User: An arginine juts from a helix in the binding site of cytochrome C biogenesis protein CcdA. How does my 88-residue minibinder meet it?

Target: MDKPGYVVILVTASGQAEAERIRKALLEQRRAACVNIVPGVNSAYWWQGNLESGEETLLMIKTRTSQIDEIVSLVKQVDSYTVPEIIALPIIGGNPDYLAWVDREVI

Starting binder: GELERLIREALEAIKAAREFAEAYKAEPGGAGELIEVMDELRYYYRQVGRLERIESVDPELLREFYEEYEKAMDELVELLVKESRENQ

Modelled complex:
């Protein structure tokens, strides 16, 4: 089967306003069909040799695999972090009606 | 202090960025011009965040900075999106 693959792209943003800006841009460019925003993410991470922590906002971006590179490019231009957290996870299955909808809404 | 001076400098840069955005609407250029302006504002955002961890300032001034930053970035990103859609 040569069906297009689908992904959830996880992105962290510094807060709600930045997350909404990224979501608006992605949806208006038709790069994503759906973007969820999850506030209140408690993060800890290593940065320049130090253990840092903070509250962040998570975006869950549902789209086709073919959109990954363009989404990474857009997020890097909008996200306030020097090295934005952007990773793609494959959607290995799901409701076919929902996935067909994702395919129709994305360019 | 240093944070207050940085915020006032940042607010001047934000004002200039919003003026640039208005001029860009009238005579659009390329995406590179938008990205350069956005990079400058994101630089200020990071520096304000860094100093805020070690220094205090009038909460009203901080709020003004974040409000103006978000307005400017929204305008610039909207222009960037419009430019990219016209190239697809």
């Amino acid at each position: 089967m040569d069906k297009p693959g689908y992904v959830v792209i996880l992105v962290t943003a510094s807060g709600q306003a930045e997350a909404e800006r990224i979501r608006k841009a992605l949806l208006e460019q038709r790069r994503a069909a759906c973007v969820n925003i999850v506030p209140g993410v408690n993060s800890a991470y290593w940065w320049q040799g130090n253990l840092e922590s903070g509250e962040e906002t998570l975006l869950m971006i549902k789209t086709r695999t073919s959109q990954i590179d363009e989404i990474v490019s857009l997020v890097k231009q909008v996200d306030s972090y020097t090295v934005p957290e952007i990773i793609a996870l494959p959607i290995i299955g799901g409701n076919p009606d929902y996935l067909a909808w994702v395919d129709r809404e994305v360019i | 202090g240093e944070l207050e001076r940085l915020i006032r400098e940042a607010l001047e840069a934000i004002k200039a960025a919003r003026e640039f955005a208005e001029a860009y609407k009238a005579e659009p250029g390329g995406a590179g011009e938008l990205i350069e302006v956005m990079d400058e504002l994101r630089y200020y955002y990071r520096q304000v965040g860094r100093l805020e961890r070690i220094e205090s300032v009038d909460p009203e001034l901080l709020r003004e900075f974040y409000e103006e930053y978000e307005k400017a970035m929204d305008e610039l990103v909207e222009l960037l999106v419009k430019e990219s859609r016209e190239n697809q």

Expert: Binder helix 3 pairs acidic side chains with that residue, Arg21, while helix 2 lies along the target's Lys76 to Ser80, where a helix runs into a loop. These structures and all binding effects, however believable, are computed rather than measured.

User: What does the first step, Glu70→Asp, do?

Expert: It is predicted to strengthen binding, and is kept. The shorter acid on helix 3 retains the salt bridge and backbone hydrogen bond with target Arg21 but leaves Ala17, while binder Met38 gains contact with target Gln77. A less flexible side chain may hold the charge pair more cheaply.

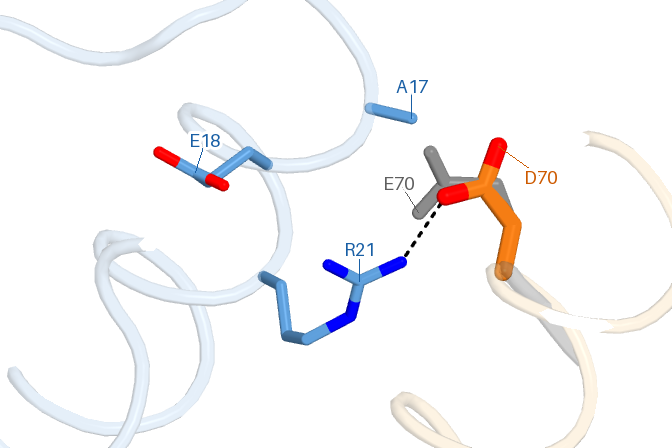
Glu70→Asp, with the old side chain gray, the new one orange, and target Ala17, Glu18 and Arg21 blue. Dashes in these pictures mark polar contacts in a single prediction; the text follows the consensus of the predictions, so the two can differ.

User: And adding Arg53→Lys with Arg85→Leu?

Expert: The modelled interface improves, so both carry forward. The contacts don't explain why: Lys53 only grazes target Glu52, where arginine made a salt bridge, and position 85 merely brushes the target with either residue.

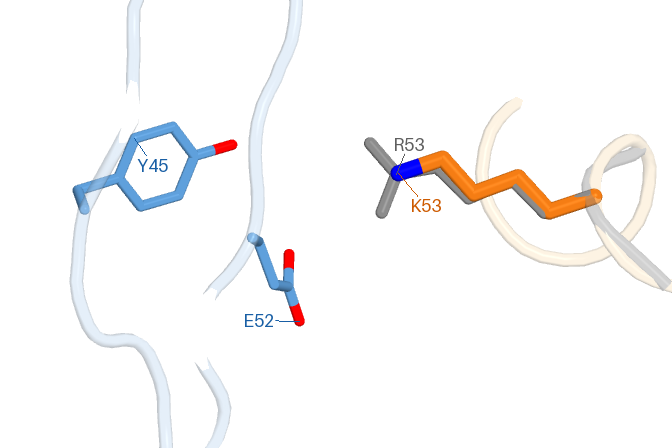
Arg53→Lys beside target Tyr45 and Glu52.

User: What about Arg42→Glu, Val81→Leu and Gln88→Ile?

Expert: Predicted binding weakens sharply, and no reliable pose emerges. Binder Arg42 had hydrogen-bonded to the backbone of target Lys76 and Asp79. Glutamate cannot donate such bonds, a plausible cause, though the other mutations, near target Gln29, may contribute.

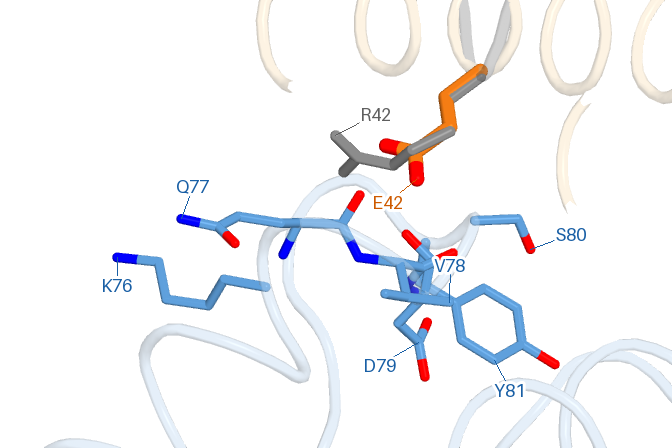
Arg42→Glu, overlaid on the earlier pose, with target Lys76 through Tyr81.

User: Suppose the step is Val37→Leu, Tyr44→Leu and Ser84→Arg?

Expert: The modelled interface deteriorates greatly. Positions 37 and 44 make no lasting target contact before or after. Arg84 trades serine's hydrogen bond to target Gln29 for one to Gln77 and rests against Gln29 and Leu74, while binder Met38 loses target Val78. The bulkier residue may displace the binder, or the leucines may disturb its fold.

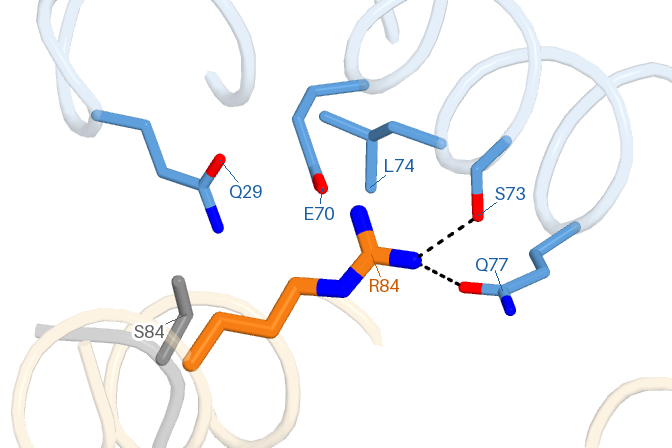
Ser84→Arg among target Gln29, Leu74 and Gln77.

User: How do Arg42→Lys, Tyr45→Lys and Lys82→Glu fare?

Expert: Together they are predicted to strengthen binding, and join the best design so far. Lys42 hydrogen-bonds to the backbone of target Gln77 as well as Lys76 and Asp79. Lys45 keeps tyrosine's bond to target Ser14, adding one to Ser80 and a salt bridge with Glu18. Binder Leu80 now meets target Gln77; position 82 has no steady contact. Lysines plausibly suit the helix end's exposed carbonyls and the nearby acid, but no mutation is tested alone.

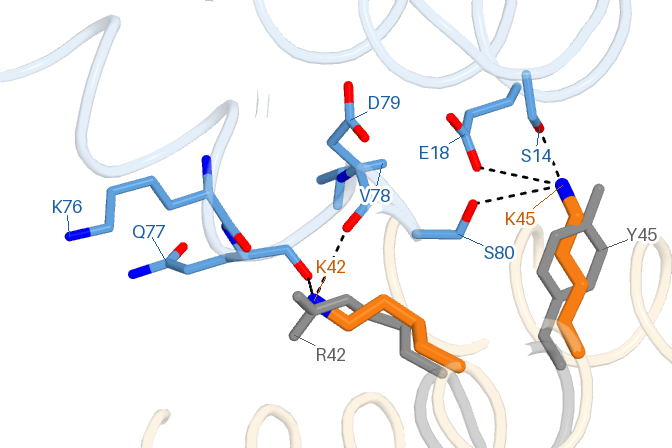
Arg42→Lys and Tyr45→Lys with target Ser14, Glu18 and Lys76 through Ser80.

User: From there, Lys53→Ile and Met73→Leu?

Expert: This pair is predicted to weaken binding. In the best design so far, Lys53 does form a salt bridge with target Glu52, which isoleucine loses. Leu73 lies against target Arg21 as methionine did, so the missing charge seems the likelier cause.

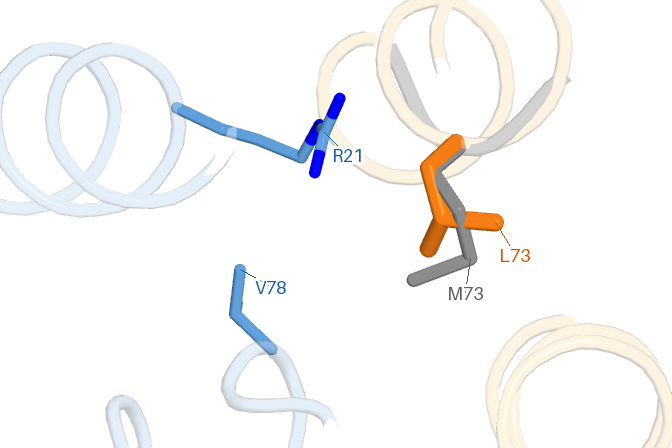
Met73→Leu beside target Arg21 and Val78.

User: What follows from Met38→Trp, Lys45→Ala and Lys53→Asn?

Expert: The modelled interface deteriorates severely, leaving the binder's placement uncertain. Tryptophan may be too large for methionine's spot against target Val78, and the other mutations remove the charges paired with target Glu18 and Glu52.

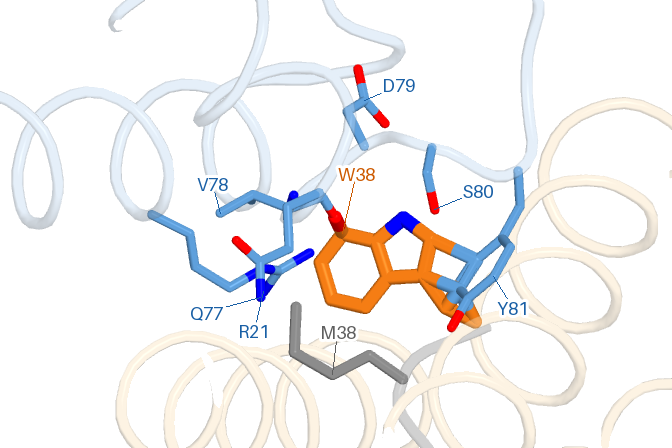
Met38→Trp with target Arg21 and Gln77 through Tyr81.

User: And Lys42→Phe with Gln88→Ser?

Expert: Binding is predicted to weaken greatly. Phe42 covers target Gln77 through Ser80 but cannot make lysine's backbone hydrogen bonds, and binder Met38, Lys45 and Arg46 also lose contacts. Terminal position 88 hardly reached the target anyway, which points toward position 42.

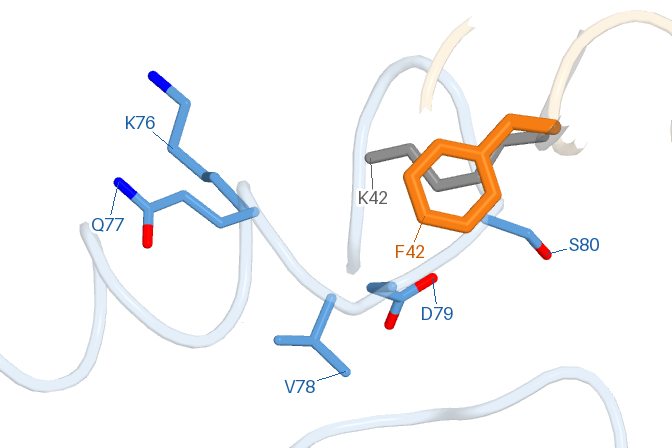
Lys42→Phe against target Lys76 through Ser80.

User: What happens with Lys45→Tyr, Val81→Leu and Ser84→Arg?

Expert: The modelled interface deteriorates. Tyr45 gives up the salt bridge to target Glu18 and the hydrogen bond to Ser80. Leu81 adds contact with target Gln29, and Arg84 pairs with target Glu70 but approaches the like-charged Arg31. Binder Met38 also loses target Val78, so the new contacts apparently fail to cover the costs.

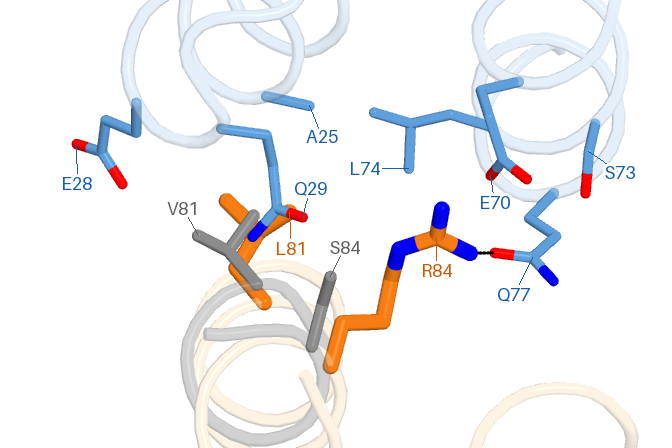
Val81→Leu and Ser84→Arg near target Ala25, Gln29, Glu70 and Gln77.

User: How about Arg46→Gln and Leu80→Asn?

Expert: They are predicted to weaken binding. Gln46 still bonds to the backbone of target Ser80, but loses arginine's packing there and its hydrogen bond to Thr82. Asn80 replaces leucine's packing against target Gln77 with a hydrogen bond. Either loss of close fit could matter.

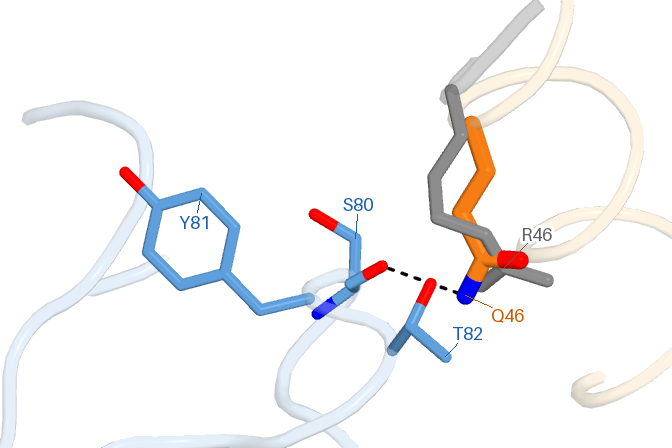
Arg46→Gln beside target Ser80, Tyr81 and Thr82.

User: Gln88→Trp alone?

Expert: Here the modelled interface deteriorates. Glutamine only skimmed target Gln29 and Ile107, and tryptophan finds no stable partner, so the contacts offer little explanation.

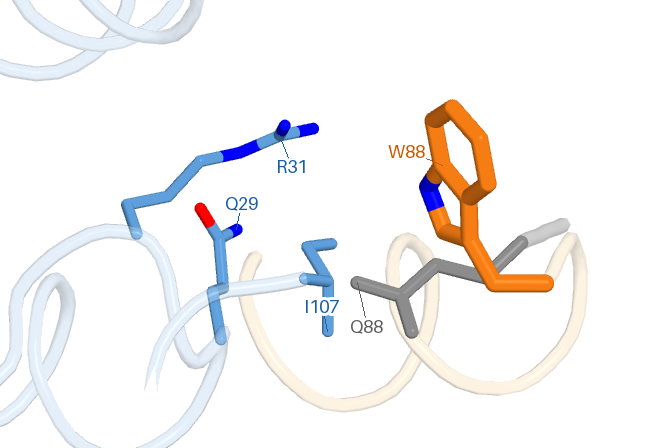
Gln88→Trp with target Gln29, Arg31 and Ile107.

User: And Met38→His by itself?

Expert: This single mutation is predicted to weaken binding drastically, with no dependable pose. Methionine's flexible, nonpolar chain rested on target Val78; a rigid, more polar ring probably fits that patch poorly.

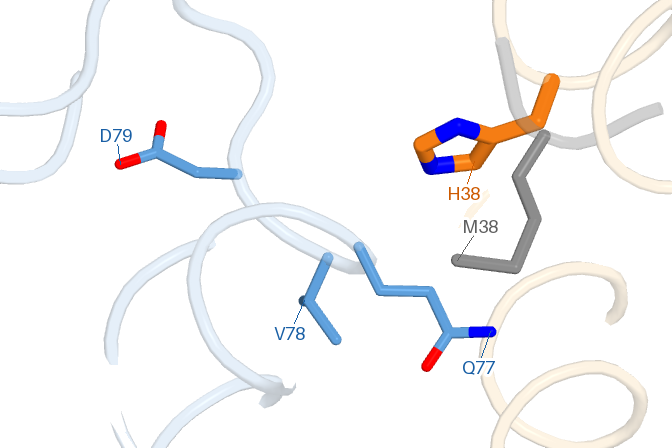
Met38→His beside target Gln77, Val78 and Asp79.

User: What of Ile35→His plus Lys42→Asn?

Expert: The modelled interface deteriorates badly, and the binder finds no convincing position. Ile35 had leaned on target Gln77, and asparagine is probably too short to reach the backbone that Lys42 bonded to. Their effects can't be separated.

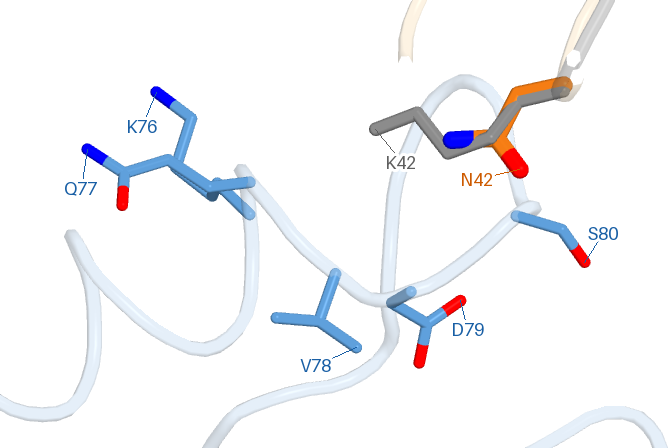
Lys42→Asn, overlaid on the earlier pose, with target Lys76 through Ser80.

User: Lys42→His with Lys53→Tyr?

Expert: Predicted binding weakens greatly, again without a trustworthy pose. Both lysines give way to largely uncharged rings, probably sacrificing the bonds to the target's backbone and the salt bridge to its Glu52.

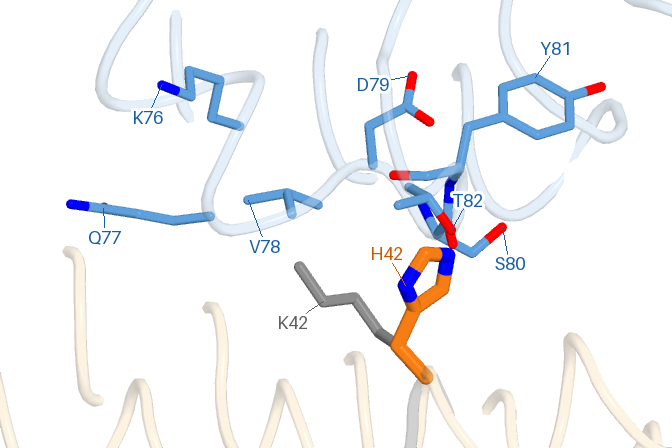
Lys42→His, overlaid on the earlier pose, with target Lys76 through Thr82.

User: On helix 3, what do Met73→Asp and Leu80→Tyr do?

Expert: They are predicted to weaken binding severely, leaving no clear docking arrangement. Aspartate might attract target Arg21, but it removes the nonpolar surface that methionine laid against it. Tyrosine may also crowd target Gln77.

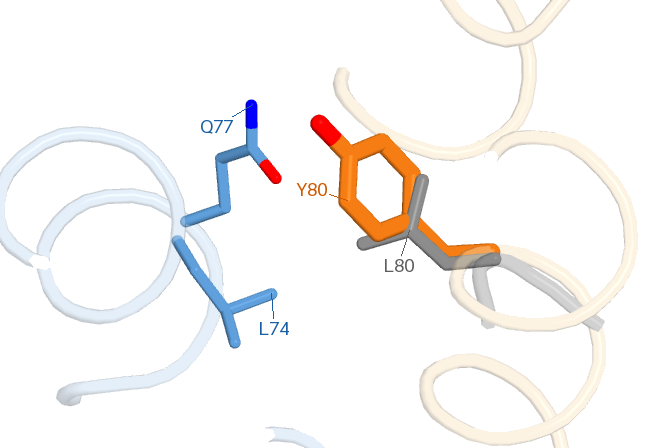
Leu80→Tyr, overlaid on the earlier pose, near target Leu74 and Gln77.

User: And Ile35→Thr, Tyr69→Arg and Asp74→Asn?

Expert: The modelled interface deteriorates sharply, and the pose becomes unreliable. Asn74 lacks the charge that paired with target Arg21, while Arg69 may repel that residue, which tyrosine only brushed. Threonine also offers target Gln77 less nonpolar surface.

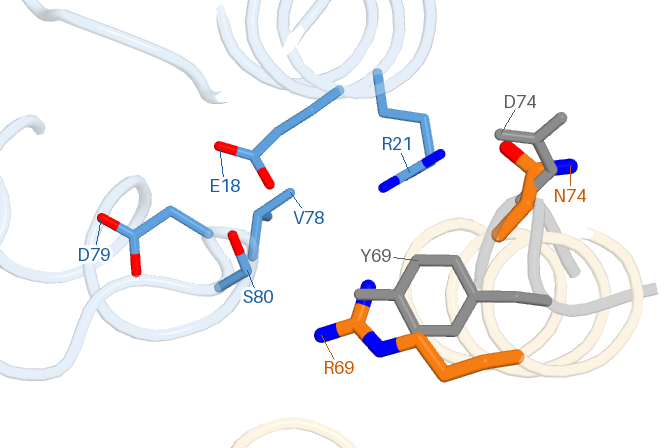
Tyr69→Arg and Asp74→Asn near target Glu18, Arg21 and Ser80.

User: Which design is best overall, and what does this target want?

Expert: The best carries Arg42→Lys, Tyr45→Lys, Arg53→Lys, Glu70→Asp, Lys82→Glu and Arg85→Leu, and is predicted to bind far more strongly than the start.

Final binder: GELERLIREALEAIKAAREFAEAYKAEPGGAGELIEVMDELKYYKRQVGRLEKIESVDPELLREFYEEYDKAMDELVELLVEESLENQ

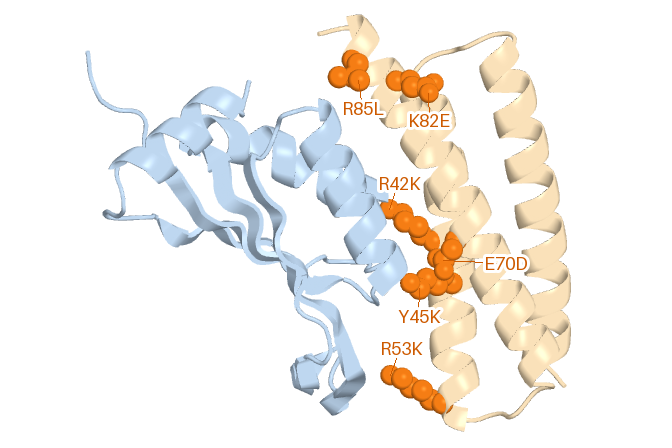
The final complex, with the target pale blue, the binder pale orange, and side chains that differ from the start as orange spheres.

On binder helix 2, the predictions favor positive side chains: Lys42 for the target backbone at Lys76, Gln77 and Asp79; Lys45 for Ser14, Glu18 and Ser80; Arg46 for Ser80 and Thr82; and Lys53 for Glu52. On helix 3, they favor Asp70 and Asp74 around target Arg21, and a small Ser84 bonding to target Gln29.

Nonpolar binder residues complete the modelled interface: Met38 and Val77 on target Val78, Met73 on Arg21, Ile35 and Leu80 on Gln77, and Val81 on Ala25.

The predictions disfavor histidine at binder position 38 and tryptophan at 88. Less certainly, because these mutations came in groups, they disfavor acidic, short or aromatic residues at 42, arginine at 84, and removing the partners of target Arg21.